# Minibinder design against an SRPBCC family protein

The starting design is a helical, 94-residue minibinder that lies against an SRPBCC family protein from Actinomycetes. All structures and binding effects here are computed rather than measured, and may be mistaken.

Target sequence: MTRIAGEVVIAAPVEAVFDLVADERNEPRYNPRIARAEKVSAGPVEAGARFVAQPKGMGARGEMTLEIVEYDRPHRLHNVVRSSYLRVDGTLDFDEVEGGTRLRWDWDMSLVGPMRVLSPVLALVGPRWERRNWVGLKTYVESRPDGRRD

Starting binder: QKLSPKEELEFAIDFLRRMLSDPNYSFSNLSKKERKRLRRILVKYFGEDGLDVMKELLKELKDDDDDDDDDVDDVLHEFGKEMLEFLEKQKALQ

The two are predicted to dock like this:
């Protein structure tokens, strides 16, 4: 198990940042490693919502499922992600600060099965990957005039 | 020319032990035939998708200019030890 944590400040209102992140279908817009994402549960984006996401360059075994376990709009998400080789369990916190929204991530990441041999590599690479994702979100949001989702 | 599963695992295990104990020994010391054999063994135990994940993570590890070279070497050494331990467990199941 590897703990991965960090933060970034995004120049947009907390509700806008939260809503963009909470709907996993938006991830391909700001994360170039994700080819597509779909909602597979009925109903609104809230606790119990489930999504599937397909990373680029991987076959069907690379498919990830995400479930929102806790949905405290606009301040906190607790997400669980699973694939054939990876488990992620963690929180995202959204705080209103000077300059916009402070997004903090705090994730427990673990490889499963034979892929556990890569745990030392994940421990060094994982924090960089996650920071790059959220810096990508920052860039995406700040390049849009008003941060609207529609 | 055709190795049993136990003999294939012994080949991979011997390679990893040598890499871990000798800083001058690496994949470049394997013949083309031996590299192909090693790849087949890795696909057998990790799958094609698993090998793709390994390649992407290892590429990311080596391509980042901000990493301390000593940290990368330590991580590669620990990865090698994890691989060795895993393959030794598989061999014991033969």
């Amino acid at each position: 198990m590897t703990r991965i944590a960090g933060e970034v400040v995004i120049a947009a209102p907390v509700e806008a940042v939260f809503d963009l992140v909470a709907d996993e279908r938006n991830e391909p817009r700001y994360n170039p490693r994700i080819a597509r994402a779909e909602k597979v549960s009925a109903g609104p984006v809230e606790a119990g919502a489930r999504f599937v996401a397909q990373p680029k360059g991987m076959g069907a075994r690379g498919e990830m499922t995400l479930e929102i376990v806790e949905y405290d709009r606009p301040h906190r998400l607790h997400n669980v992600v699973r694939s054939s080789y990876l488990r992620v369990d963690g929180t995202l916190d959204f705080d209103e600060v000077e300059g916009g929204t402070r997004l903090r991530w705090d994730w427990d990441m673990s490889l499963v099965g034979p892929m556990r041999v890569l745990s030392p590599v994940l421990a060094l690479v994982g924090p960089r990957w996650e920071r790059r994702n959220w810096v990508g979100l920052k860039t995406y949001v700040e390049s849009r005039p008003d941060g609207r989702r529609d | 020319q055709k190795l049993s599963p136990k003999e294939e695992l012994e080949f991979a295990i011997d390679f990893l032990r040598r890499m871990l104990s000798d800083p001058n020994y690496s994949f470049s010391n394997l013949s083309k035939k031996e590299r192909k054999r090693l790849r087949r063994i890795l696909v057998k135990y990790f799958g094609e998708d698993g090998l793709d994940v390994m390649k992407e993570l290892l590429k990311e590890l080596k391509d980042d200019d901000d990493d301390d070279d000593d940290d990368v070497d330590d991580v590669l050494h620990e990865f090698g030890k994890e691989m060795l331990e895993f393959l030794e467990k598989q061999k014991a199941l033969q």

The binder's third and fourth helices cover a hydrophobic stretch of the target, from Pro114 to Val125, using residues such as Leu57, Leu61, Val75 and Phe79. Nearby, binder Glu60 hydrogen-bonds to target Trp129 and forms a salt bridge with target Arg132, while binder Asp64 and Asp67 pair with target Arg128. Each trial mutates the running best binder, initially this design.

Trial 1. Problem: What follows from phenylalanine 27 to tyrosine, glutamate 60 to aspartate and leucine 61 to alanine? Solution: The predicted effect is strongly negative. No reliable pose emerges. Shorter side chains may lose Glu60's reach to target Trp129 and Arg132, and Leu61's cover of target Val121, Leu124 and Val125. Binder Phe27 has no stable contact to lose.

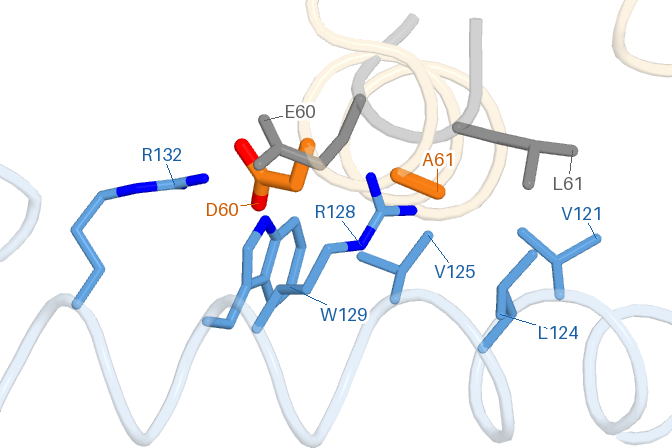
Glutamate 60 to aspartate and leucine 61 to alanine, overlaid on the earlier pose near target Val125 and Trp129, with old side chains gray, new ones orange and target residues blue. Dashes in these pictures mark polar contacts in a single prediction; the text follows the consensus of the predictions, so the two can differ.

Trial 2. Problem: How do glutamate 60 to lysine and aspartate 64 to asparagine fare? Solution: The variant badly underperforms in silico. Its placement is uncertain, plausibly because target Arg128 and Arg132 each lose an acidic partner and face a repelling lysine.

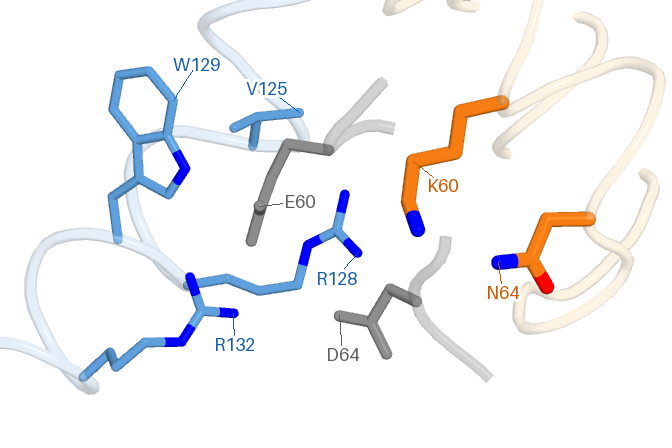
Glutamate 60 to lysine and aspartate 64 to asparagine, overlaid near target Arg128 and Arg132.

Trial 3. Problem: What about glutamate 56 to alanine with aspartate 67 to tyrosine? Solution: The pair is predicted to be harmless, but is not kept. Position 56 makes no lasting contact either way. Binder Tyr67 trades a salt bridge for packing against target Leu124, Val125 and Arg128. Losses elsewhere, including binder Glu60's hydrogen bond, may offset that gain.

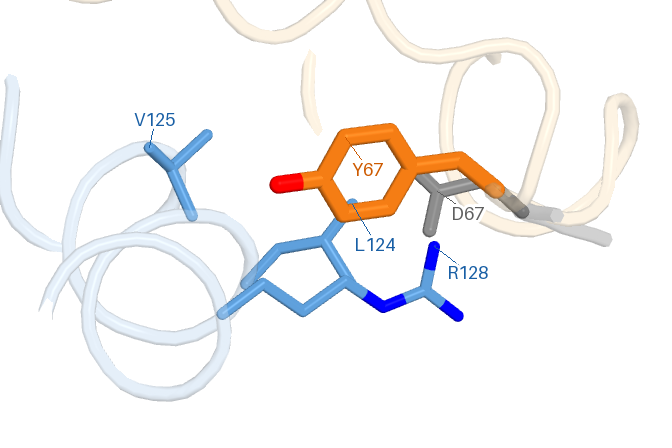
Aspartate 67 to tyrosine beside target Leu124, Val125 and Arg128.

Trial 4. Problem: What do leucine 58 to valine and glutamate 82 to lysine do? Solution: They are predicted to be very harmful. The binder finds no dependable position. Originally, its Leu58 grazes target Val121 and its Glu82 rests on target Val117 and Pro120, contacts that hardly explain so large a drop.

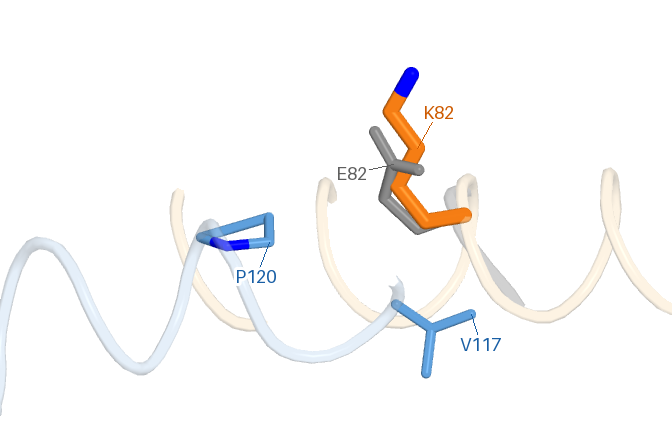
Glutamate 82 to lysine, overlaid near target Val117 and Pro120.

Trial 5. Problem: How do tyrosine 45 to phenylalanine, valine 75 to threonine and methionine 83 to tyrosine compare? Solution: The variant is far inferior by the score. Its pose is unresolved. Binder Tyr45 only skims the target, but Val75 and Met83 meet nonpolar surface, which may suit hydroxyl groups poorly.

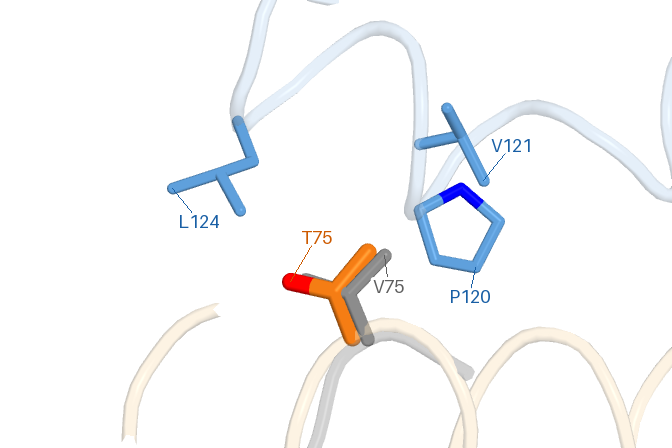
Valine 75 to threonine near target Pro120, Val121 and Leu124.

Trial 6. Problem: What comes of aspartate 64 to threonine and aspartate 67 to glutamate? Solution: The predicted effect is neutral, and neither is retained. Binder Thr64 still touches target Arg128 and binder Glu67 preserves a salt bridge to it, so the charge at 64 appears dispensable.

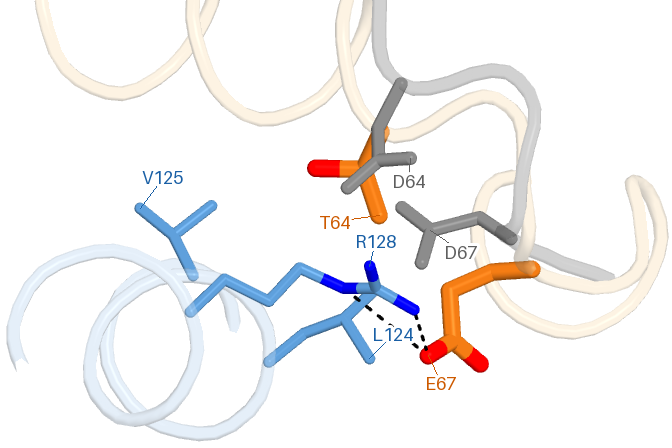
Aspartate 64 to threonine and aspartate 67 to glutamate around target Arg128.

Trial 7. Problem: What happens with leucine 57 to phenylalanine, leucine 58 to histidine and glutamate 78 to leucine? Solution: The design greatly underperforms in silico. The pose changes: binder positions 57 and 58 disengage, while 78 leaves target Pro120 for Tyr85, Trp129 and Arg33. The new rings may fit the original interface poorly.

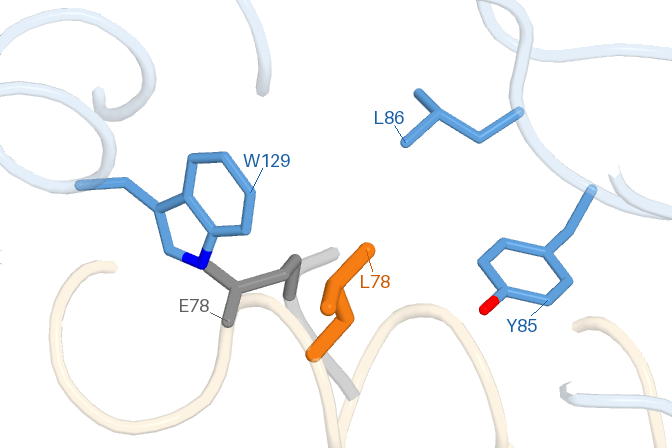
Glutamate 78 to leucine near target Tyr85 and Trp129, with the old binder overlaid on the new pose.

Trial 8. Problem: What about leucine 57 to methionine, aspartate 64 to glutamine and methionine 83 to glutamine? Solution: Together they are predicted to be severely harmful. No convincing pose remains. A polar amide at 83 may be unwelcome against target Val117, though no mutation is isolated.

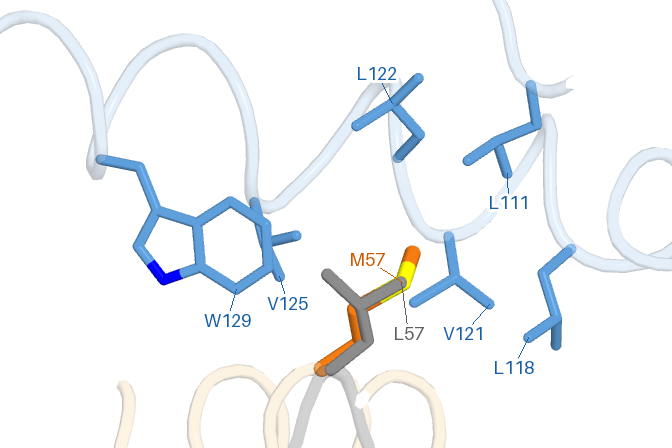
Leucine 57 to methionine near target Leu118 and Trp129.

Trial 9. Problem: How do tyrosine 45 to isoleucine, glutamate 60 to leucine and phenylalanine 86 to leucine fare? Solution: By the score, the result is far inferior. Positions 45 and 86 keep their contacts. Binder Leu60 still meets target Trp129 but can form neither the hydrogen bond nor the salt bridge, the likeliest cause.

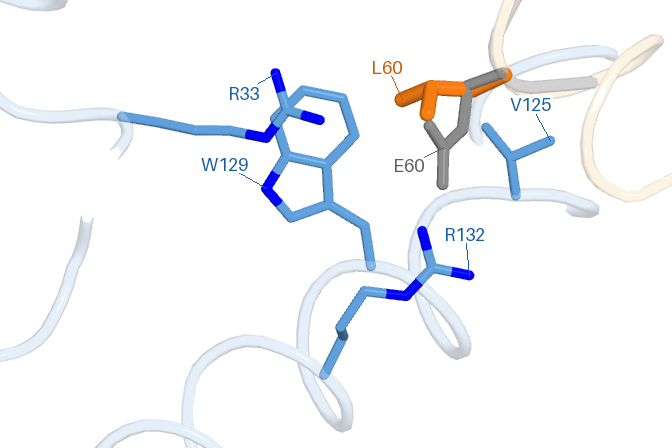
Glutamate 60 to leucine beside target Trp129 and Arg132.

Trial 10. Problem: What follows from aspartate 67 to tyrosine, glutamate 78 to methionine and phenylalanine 79 to tryptophan? Solution: The predicted effect is sharply negative. The binder cannot be placed reliably. Since trial 3 tolerates Tyr67, suspicion falls on Met78, or on Trp79 crowding target Val117, Leu118 and Val121.

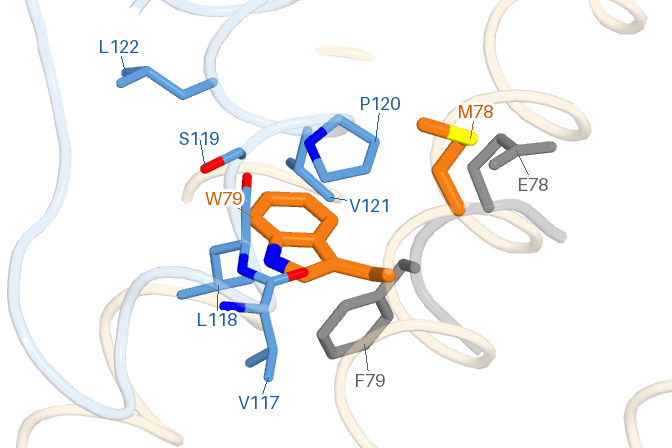
Phenylalanine 79 to tryptophan and glutamate 78 to methionine, overlaid near target Val117, Pro120 and Val121.

Trial 11. Problem: What do glutamate 60 to tyrosine and aspartate 64 to glutamate do? Solution: In silico, the variant underperforms by a wide margin. It has no trustworthy pose. Position 64 stays acidic, so putting a bulky, neutral ring opposite target Arg132 seems the costlier change.

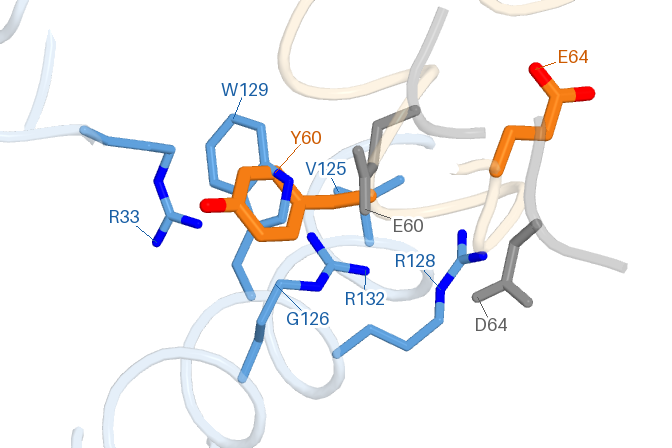
Glutamate 60 to tyrosine and aspartate 64 to glutamate, overlaid near target Arg128, Trp129 and Arg132.

Trial 12. Problem: How does aspartate 49 to isoleucine combine with phenylalanine 79 to tryptophan? Solution: The pair is predicted to be harmful. Binder Ile49 keeps target Arg61 and adds Met58 and Tyr85, but binder Trp79 loses target Val117. Alongside trial 10, this suggests that phenylalanine fits better.

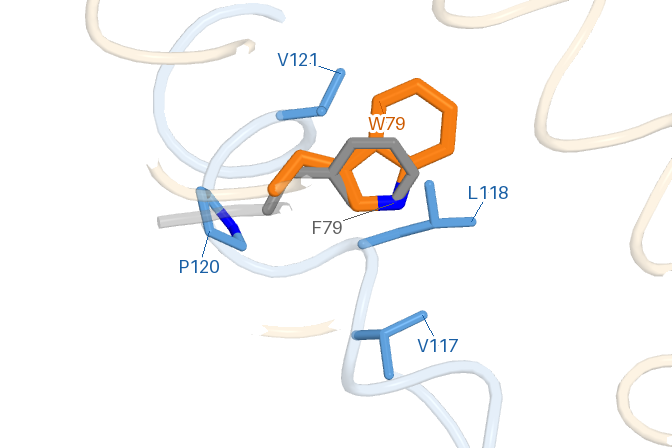
Phenylalanine 79 to tryptophan beside target Val117, Leu118 and Val121.

Trial 13. Problem: What comes of aspartate 67 to tyrosine and valine 75 to alanine? Solution: The variant outperforms in silico and becomes the running best. Binder Tyr67 again covers target Leu124, Val125 and Arg128. Binder Ala75 only brushes the surface valine occupied, while binder Asp71 gains target Leu124 and binder Phe46 gains target Met115. Given the neutral trial 3, the smaller residue may help the helices settle, though it is never tested alone.

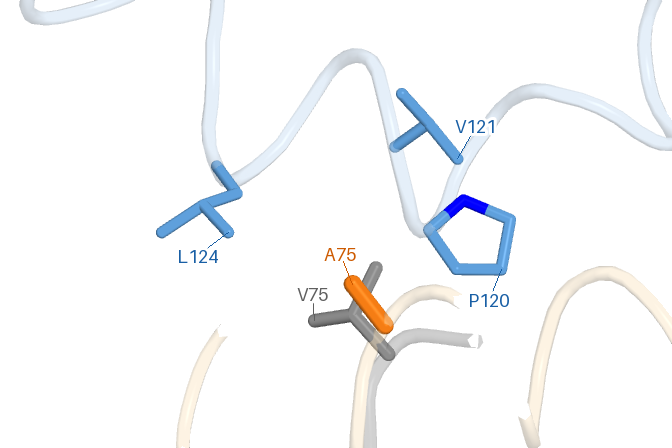
Valine 75 to alanine near target Pro120, Val121 and Leu124.

Trial 14. Problem: With Tyr67 and Ala75 carried forward, how do phenylalanine 46 to histidine and aspartate 66 to glycine fare? Solution: They are level by the score and are not adopted. Binder His46 exchanges packing against target Val117 for a hydrogen bond to the target's Pro114 backbone. Position 66 loses a salt bridge to target Arg128, so gains and losses may cancel.

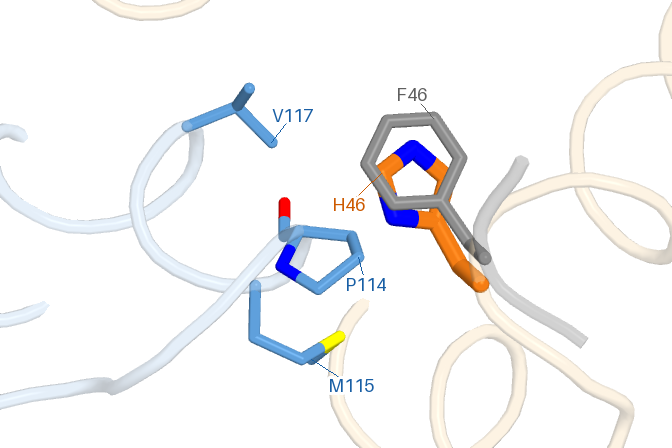
Phenylalanine 46 to histidine beside target Pro114, Met115 and Val117.

Trial 15. Problem: What about leucine 57 to methionine, aspartate 64 to glutamate and phenylalanine 86 to leucine? Solution: The set is predicted to be harmless, and the running best stands. The binder's flexible Met57 adds target Val121 and Leu122, and its Glu64 keeps the salt bridge that aspartate now makes with target Arg132. Its smaller Leu86 loses target Pro114, perhaps offsetting the gain.

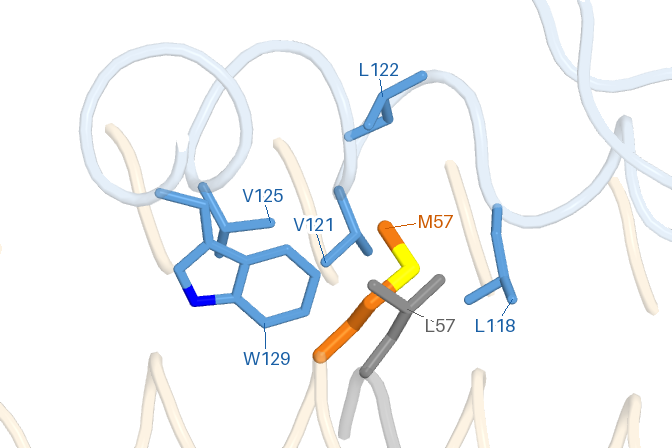
Leucine 57 to methionine among target Leu118, Val121, Leu122, Val125 and Trp129.

Trial 16. Problem: What happens with aspartate 49 to tyrosine, valine 53 to tryptophan and leucine 58 to valine? Solution: The variant roughly ties in silico and is set aside. Binder Tyr49 leaves target Arg61 for Met58 and Tyr85, which binder Trp53 gives up for target Leu111 and Leu118. Binder Val58 makes no persistent contact. The rings seem mostly to redistribute packing.

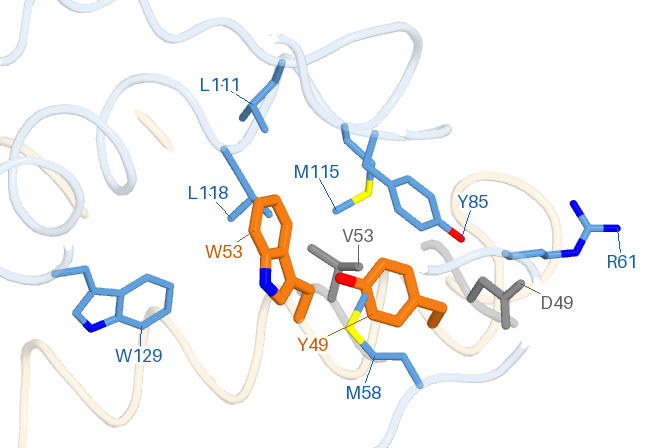
Valine 53 to tryptophan and aspartate 49 to tyrosine near target Met58, Tyr85 and Met115.

Trial 17. Problem: What follows from aspartate 49 to alanine, leucine 57 to methionine and aspartate 64 to serine? Solution: The combination is predicted to be helpful, and all three are kept. Binder Ala49 adds target Tyr85, binder Met57 again reaches target Val121 and Leu122, and binder Ser64 hydrogen-bonds to target Arg132, whose salt bridge passes to binder Asp66. Broader packing with preserved charge pairing may explain the gain, but no single mutation can be credited.

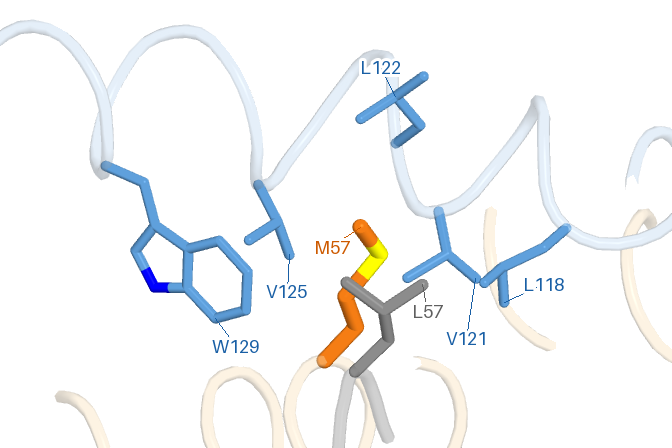
Leucine 57 to methionine beside target Val121, Leu122 and Trp129.

The overall best design carries the mutations of trials 13 and 17 and outperforms the start in silico, with a confidently modelled interface: QKLSPKEELEFAIDFLRRMLSDPNYSFSNLSKKERKRLRRILVKYFGEAGLDVMKEMLKELKDSDDYDDDDVDDALHEFGKEMLEFLEKQKALQ

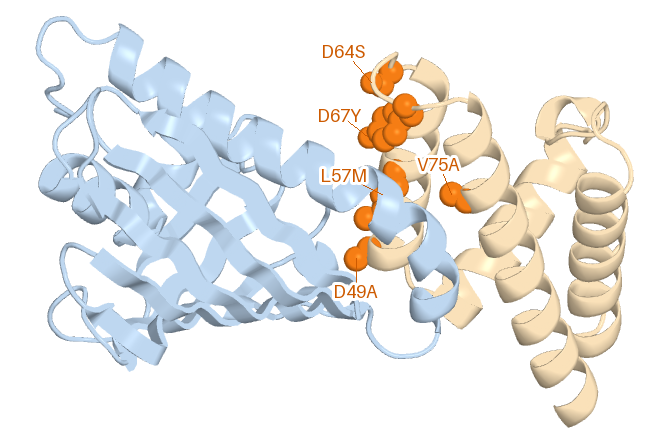
The final complex, with the target pale blue, the binder pale orange and side chains that differ from the start as orange spheres.

The predictions favor hydrophobic cover over the target's Pro114 to Trp129 stretch, supplied by binder Phe46, Met54, Met57, Leu61, Tyr67, Phe79, Met83 and Phe86, with small residues at 49 and 75. They also favor glutamate at 60 facing target Trp129 and Arg132, supported by a polar residue at 64 and a partly acidic loop. Replacing Glu60, shrinking Leu61, enlarging Phe79 to tryptophan and putting polar groups at 83 all look best avoided, although each is seen only alongside other mutations.